The target was a bacterial MmcQ-like protein.

Target sequence: MNIEQLRDYCISKKGVTEHFPFDEVTLVFKVMHKMFALVGLNHWENGDQKINLKCNPEKALELRAEFDGVSAGFHMNKKHWNTVLINDSDVSDQLVFQLIDHSYDLVVQGLTKKAKAELENL

Starting minibinder sequence: DDEREDLIDYMKDFIDLMSYQISEHGGLDKILNRKGLKADKAAKNTLRLLQQGKSKKTVAKAFKKTDKVLKKYLKKVKKVLARERKKKAQ

Co-folded model of the target and the binder:
């Protein structure tokens, strides 16, 4: 999987917007103004291809135990963030897409009633 | 209320982003690292006041201070990353 395929999958989800909040290399995907994915493009250029995703705390611990390519979110809230290593790891492309979906769904589940309604009408 | 909860969630996301940013670039420049830590502290203070249920006026003052510190940090980020990009092009 290349960076363009990853980006395209994220932005294809309903209500997703793409952001560079600090610089040209910190790519953030949001739904209804809430972050669900973070990509360091500089690491992709250097062959360290990874994505940071939110995860249910219990599921996060299970994934980290099962997959070498899943670790605690690098300098992010470790209870809720995983770092997922892509391409040169034991994490399949299918699992990466499932973990993106999980992160997106967690954020959507936590939206206010008004924000959920707005999202549904897009 | 929903507005306060939205602001709390926004600040939590922002603090997570700040933590990532500081970790990624803080070692490149001592002044950049200090400004990042200052922005992080200001953001955490704003979150704390939101969580304590402080008045809109109190929270607005804290948010304005956070924004001021963040702007100084972002200006330094641009300068430092431009410098690092030049080094890598050689």
């Amino acid at each position: 999987m290349n960076i363009e395929q990853l980006r395209d999958y994220c932005i294809s989800k309903k209500g997703v917007t793409e952001h560079f909040p600090f610089d040209e290399v910190t790519l953030v995907f949001k739904v209804m103004h809430k972050m669900f994915a973070l990509v360091g493009l500089n690491h992709w250029e250097n062959g360290d291809q990874k994505i940071n995703l939110k995860c249910n705390p219990e599921k996060a611990l299970e994934l980290r135990a099962e997959f070498d390519g899943v670790s605690a979110g690098f300098h992010m809230n470790k209870k809720h963030w995983n770092t997922v290593l892509i391409n040169d790891s034991d994490v399949s492309d299918q699992l990466v897409f499932q973990l993106i979906d999980h992160s997106y769904d967690l954020v959507v589940q936590g939206l206010t009633k008004k924000a959920k309604a707005e999202l549904e009408n897009l | 209320d929903d507005e306060r909860e939205d602001l709390i969630d926004y600040m939590k996301d922002f603090i997570d982003l700040m933590s990532y940013q500081i970790s990624e670039h803080g070692g490149l420049d001592k002044i950049l690292n200090r400004k990042g830590l200052k922005a992080d502290k200001a953001a955490k203070n704003t979150l704390r006041l939101l969580q304590q249920g402080k008045s809109k006026k109190t929270v607005a003052k804290a948010f304005k201070k956070t924004d001021k510190v963040l702007k100084k940090y972002l200006k330094k980020v641009k300068k430092v990353l431009a410098r690092e990009r030049k080094k890598k092009a050689q």

All structures and all shifts in binding described here were computed predictions, and none was checked by experiment.

The first design, D16A/H25R/L81I, left predicted binding about level with the start. Binder A16 gave up the aspartate's hydrogen bond to target W81 and rested against target M76. Binder R25 replaced a hydrogen bond to target D23 with a salt bridge, while I81 only grazed that aspartate, against which the leucine had packed. Gains and losses may have cancelled, and the start remained the running best.

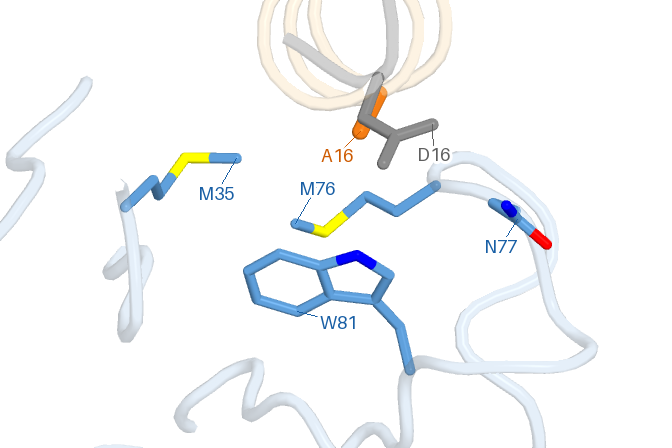
D16A near target M35, M76, N77 and W81, with the old side chain gray, the new one orange and target residues blue. Throughout, dashed lines are the polar contacts of just the one model drawn; some don't hold up in repeat predictions, and the text doesn't count them.

L17N/L74R was predicted to weaken binding greatly. Binder L17 in helix 1 had lain against target F22 and M35, and binder L74 in helix 3 against the same F22. With both leucines turned polar, the binder could not be placed reliably. Lost hydrophobic contact was a plausible cause, though this design did not separate the changes.

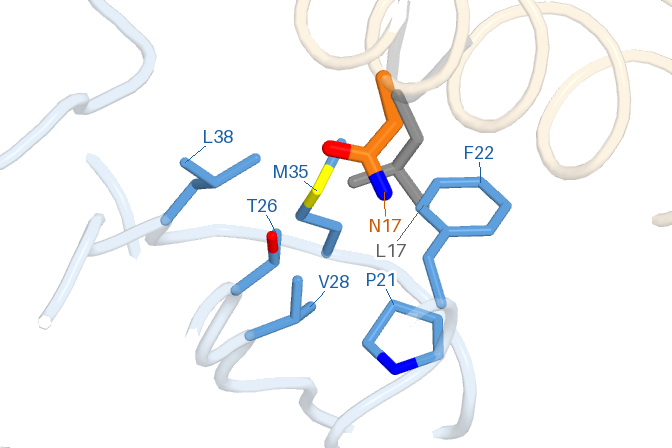
L17N overlaid on the earlier design's pose, with target P21, F22, M35 and L38.

With L74K alone, the modelled interface improved greatly. The lysine still lay against target F22, binder L70 and Y73 joined it there, and binder H25 lost its hydrogen bond to target D23. Lysine can cover a ring with its carbon chain while leaving its charge in water, which may have helped helix 3 settle. This design became the running best.

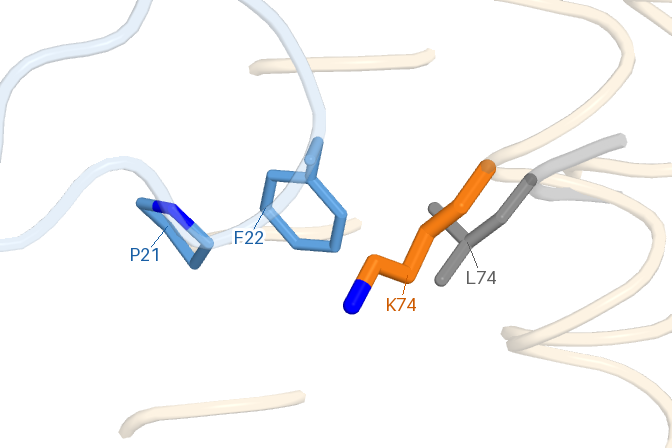
L74K beside target P21 and F22.

Adding D2L/Q21L made the modelled interface deteriorate sharply. Binder L21 touched target F22 and T26 but could not form the glutamine's hydrogen bonds to target D23 and T26, and binder L17 came away from target M35 and L38. Binder position 2 lost only a marginal contact with target T112, so Q21L seemed the likelier cause.

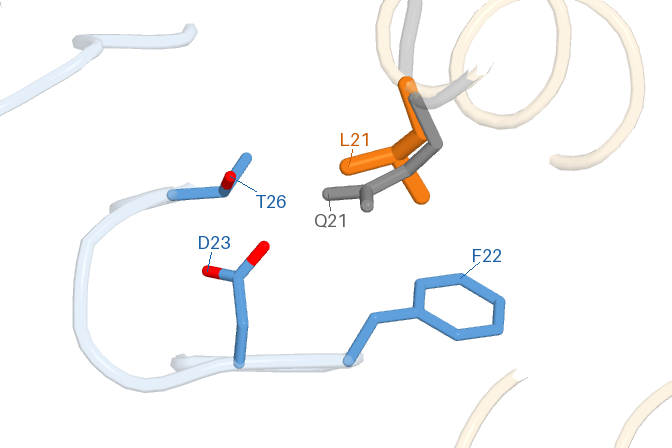
Q21L with target F22, D23 and T26.

D13V was predicted to weaken binding by a wide margin. From helix 1, binder D13 had formed a salt bridge with target K54, packed against target M35 and hydrogen-bonded to its backbone. Valine can supply neither polar interaction, which probably explained why no dependable binding arrangement emerged.

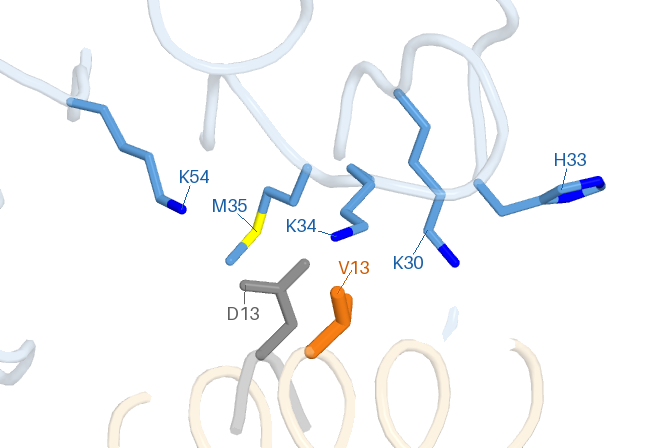
D13V with target K34, M35 and K54.

K74M brought a large deterioration of the modelled interface. Methionine kept the contact with target F22, and binder H25 regained its hydrogen bond to target D23, so the contacts did not explain the drop. Together with the original leucine, it suggested that a purely hydrophobic side chain suited this binder position poorly.

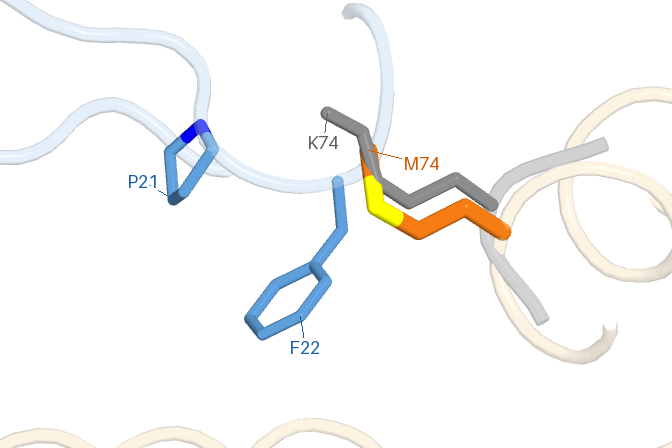
K74M beside target P21 and F22.

For L17K, predicted binding was far weaker than for the running best. Binder L17 had nestled among target F22, M35 and L38, and with lysine there the model found no convincing placement. Burying a charge in this hydrophobic patch was probably too costly, consistent with the earlier design that put a polar asparagine there.

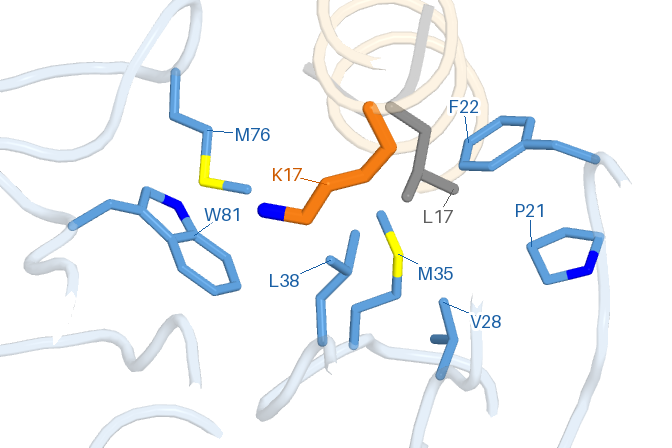
L17K among target P21, F22, V28, M35 and L38.

E24D left the modelled interface about as good as before. The shorter binder side chain kept its hydrogen bond and packing with target H43, and traded contact with target F74 for a hydrogen bond to target N42. Binder Y20 also lost contact with target T26. Either acid appeared acceptable, and the change was not carried forward.

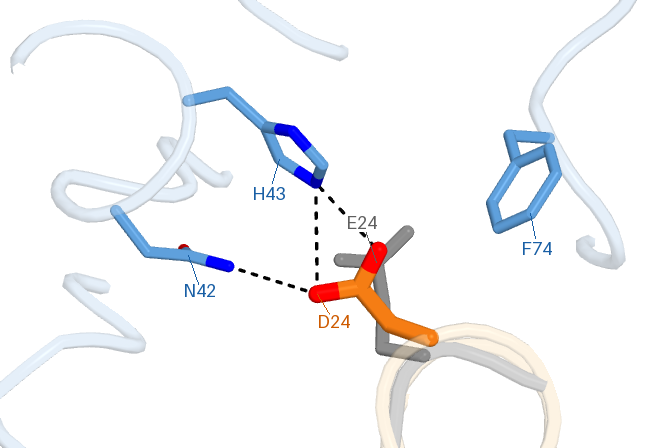
Binder E24D with target N42, H43 and F74.

Under D2S/F14Y/Y20H, the modelled interface deteriorated severely. Binder Y20 had spanned target T26, L38 and M76, whereas the smaller histidine reached only L38, and neighbouring binder S19 lost its hydrogen bond to the backbone of target H75. Binder Y14 still met target F22, and position 2 had little contact to lose. This pointed to Y20H without isolating it.

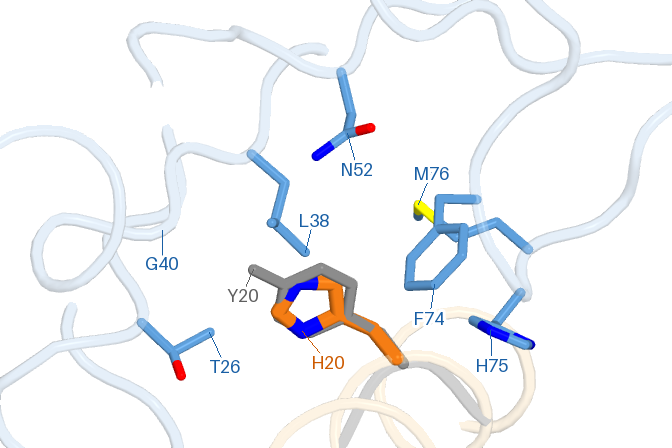
Y20H with target T26, L38, H75 and M76.

D2N/D13V/L17W was predicted to weaken binding drastically. The binder had no trustworthy position on the target, as with D13V alone, so losing the aspartate's bonds to target M35 and K54 may have been enough. Tryptophan might also have crowded the patch that binder L17 had filled, but its own effect could not be read.

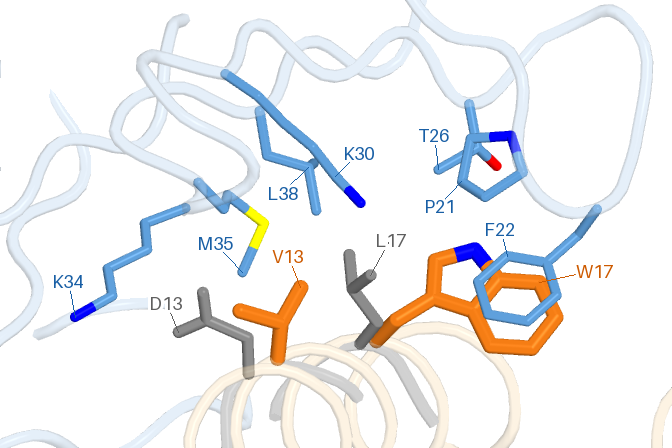
L17W and D13V superimposed on the earlier design's pose, with target F22, K34, M35 and L38.

Reversing a charge with K74E weakened predicted binding. Glutamate still lay against target F22, while binder L17 lost contact with target L38 and binder H25 again hydrogen-bonded to target D23. The penalty was smaller than for methionine, suggesting that the position preferred a charged side chain, especially a positive one, although the contacts did not show why.

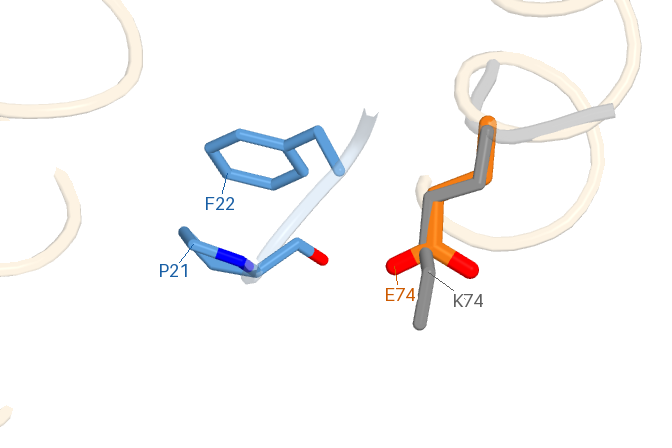
K74E beside target P21 and F22.

Y20Q/S23N/L81Y caused a steep fall in predicted binding. Binder Y20 had covered target T26, L38 and M76, binder S23 had hydrogen-bonded to target H75, and binder L81 had leaned on target D23. The new complex was too uncertain for contacts to be assigned. Removing the Y20 ring was again a reasonable suspect, though the other changes could have contributed.

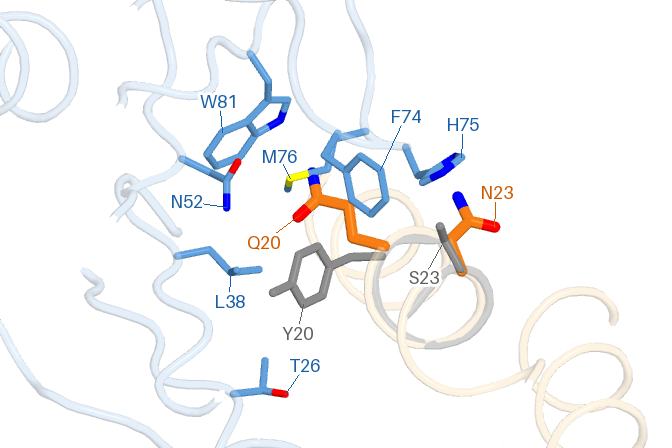
Y20Q and S23N overlaid on the earlier design's pose, with target T26, L38, H75 and M76.

The modelled interface deteriorated greatly with D16H/Y73L. Binder D16 had hydrogen-bonded to target W81 and binder Y73 had helped cover target F22, and after the changes no reliable docking was found. Since alanine had been tolerated at position 16 in another combination, histidine's bulk or the loss of the tyrosine seemed likelier causes than the missing hydrogen bond.

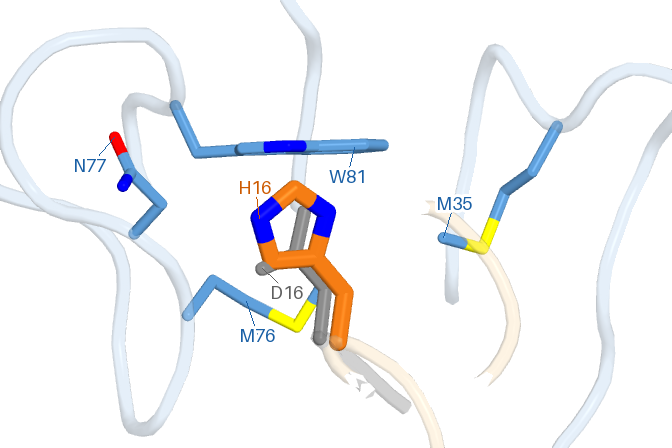
D16H with target M35, M76, N77 and W81.

D13K/H25F was predicted to bind far more weakly than the running best. Binder K13 put a positive charge next to target K54, where the aspartate had made a salt bridge, and the hydrogen bond to the target M35 backbone disappeared. Binder F25 settled against target V25. Given the result for D13V, losing the aspartate was the probable cause, perhaps compounded by repulsion.

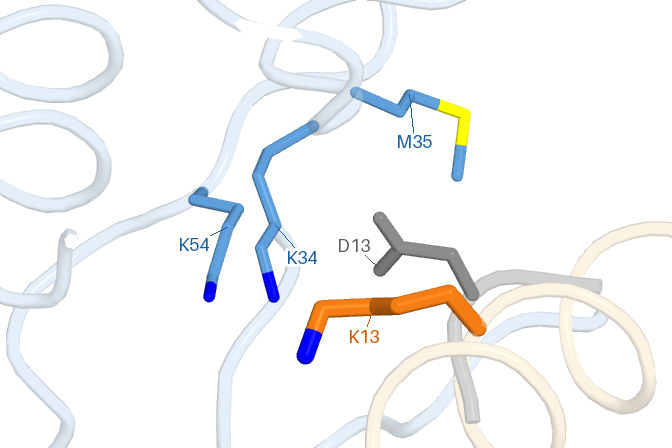
D13K with target K34, M35 and K54.

S23G/H25F was predicted to strengthen binding. Binder G23 hydrogen-bonded to target H75 through its backbone, so the serine side chain appeared dispensable. Binder F25, like the histidine before it, only brushed target D23, V25, T26 and N42. These contacts gave no clear reason for the gain, and neither change could be credited alone. Both joined L74K in the running best.

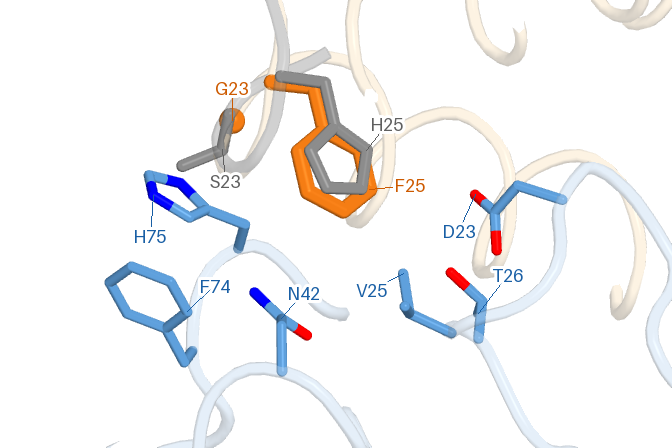
H25F and S23G with target D23, V25, T26, N42 and H75.

With F25K, the modelled interface deteriorated. The lysine formed a salt bridge with target D23, but binder G23 lost its backbone hydrogen bond to target H75. Arginine had made the same bridge in the first design with no net benefit, so this charge pair may have gained too little to repay the cost of displacing water.

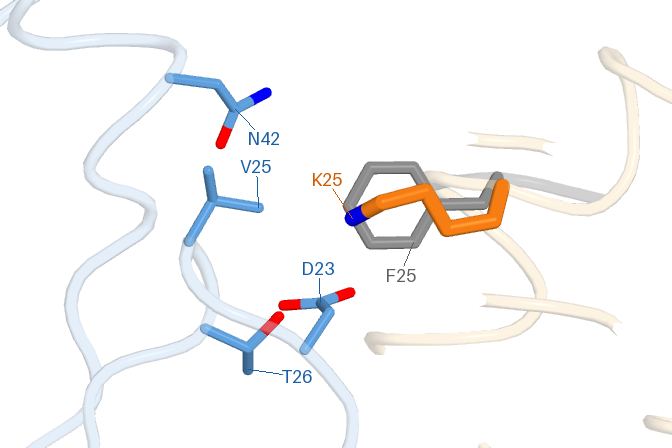
F25K with target D23, V25, T26 and N42.

V69A made no appreciable difference to predicted binding. Neither valine nor alanine at this helix 3 position kept in touch with the target, which fitted the neutral result, although binder V77 picked up a contact with target F22. The running best kept its valine.

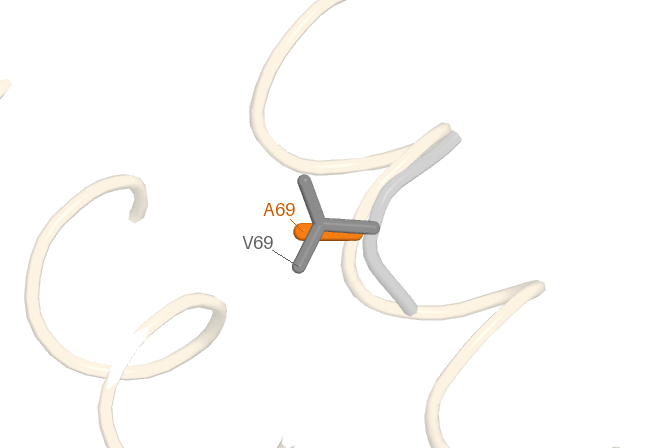
V69A, with no target residue near enough to be drawn.

E5K/F63K/L70G improved the modelled interface. Binder E5 had made no lasting contact, whereas K5 hydrogen-bonded to the backbone of target G110 and lay along target T112. Binder position 63 stayed out of the interface, and G70 gave up most of the leucine's contact with target F22. Elsewhere, binder K74 gained a hydrogen bond to the backbone of target P21, and binder L17 and D16 gained packing against target P21 and W81, respectively. The added reach of K5 was a plausible explanation, but no design isolated it. All three changes were kept.

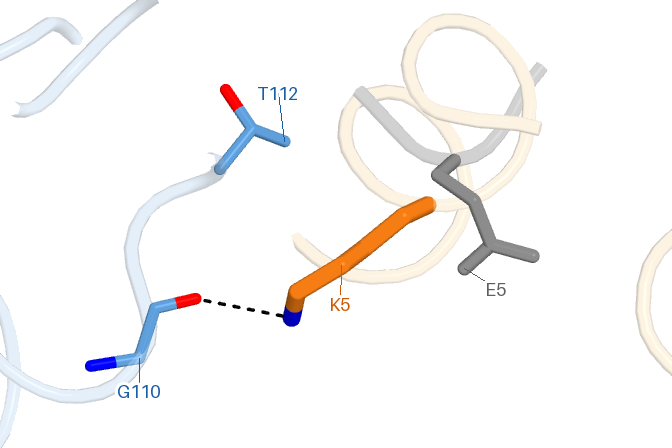
E5K with target G110 and T112.

The best design overall carried E5K/S23G/H25F/F63K/L70G/L74K. Its interface was modelled with confidence, and it was predicted to bind far more strongly than the start.

Its sequence: DDERKDLIDYMKDFIDLMSYQIGEFGGLDKILNRKGLKADKAAKNTLRLLQQGKSKKTVAKAKKKTDKVGKKYKKKVKKVLARERKKKAQ

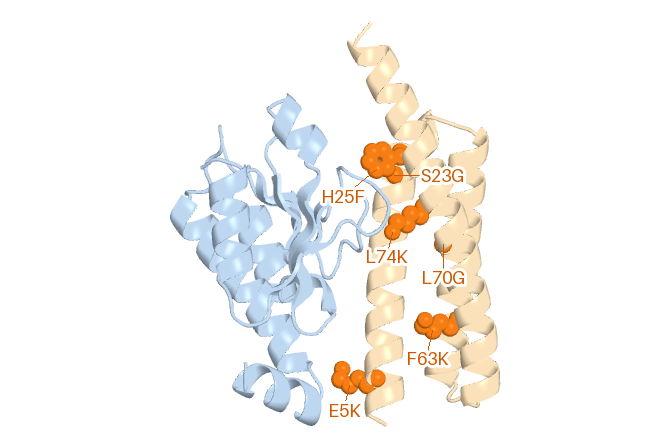
The whole final complex, with the target pale blue, the binder pale orange and side chains that differ from the start as orange spheres.

The predictions favored a binder whose helix 1 combined hydrophobic packing with well-placed polar groups. The clearest preferences were aspartate at binder position 13, for target K54 and the M35 backbone, and leucine at 17, for the hydrophobic patch around target M35. Combined changes also supported tyrosine at 20, across target T26, L38 and M76, and glutamine at 21, hydrogen-bonded to target D23 and T26. Either acid served at binder position 24, beside target H43. Binder D6 and D9 paired with target K34 but were never varied.

Around target F22, the favored design gathered binder F14, M18, Y73, K74 and V77, with lysine clearly preferred at 74 over leucine, methionine or glutamate. Lysine at 5, glycine at 23 and phenylalanine at 25 were favored only as parts of combinations. The predictions argued against a hydrophobic or positive residue at binder position 13, lysine at 17 or 25, and, less certainly, a smaller side chain at 20 or one unable to hydrogen-bond at 21.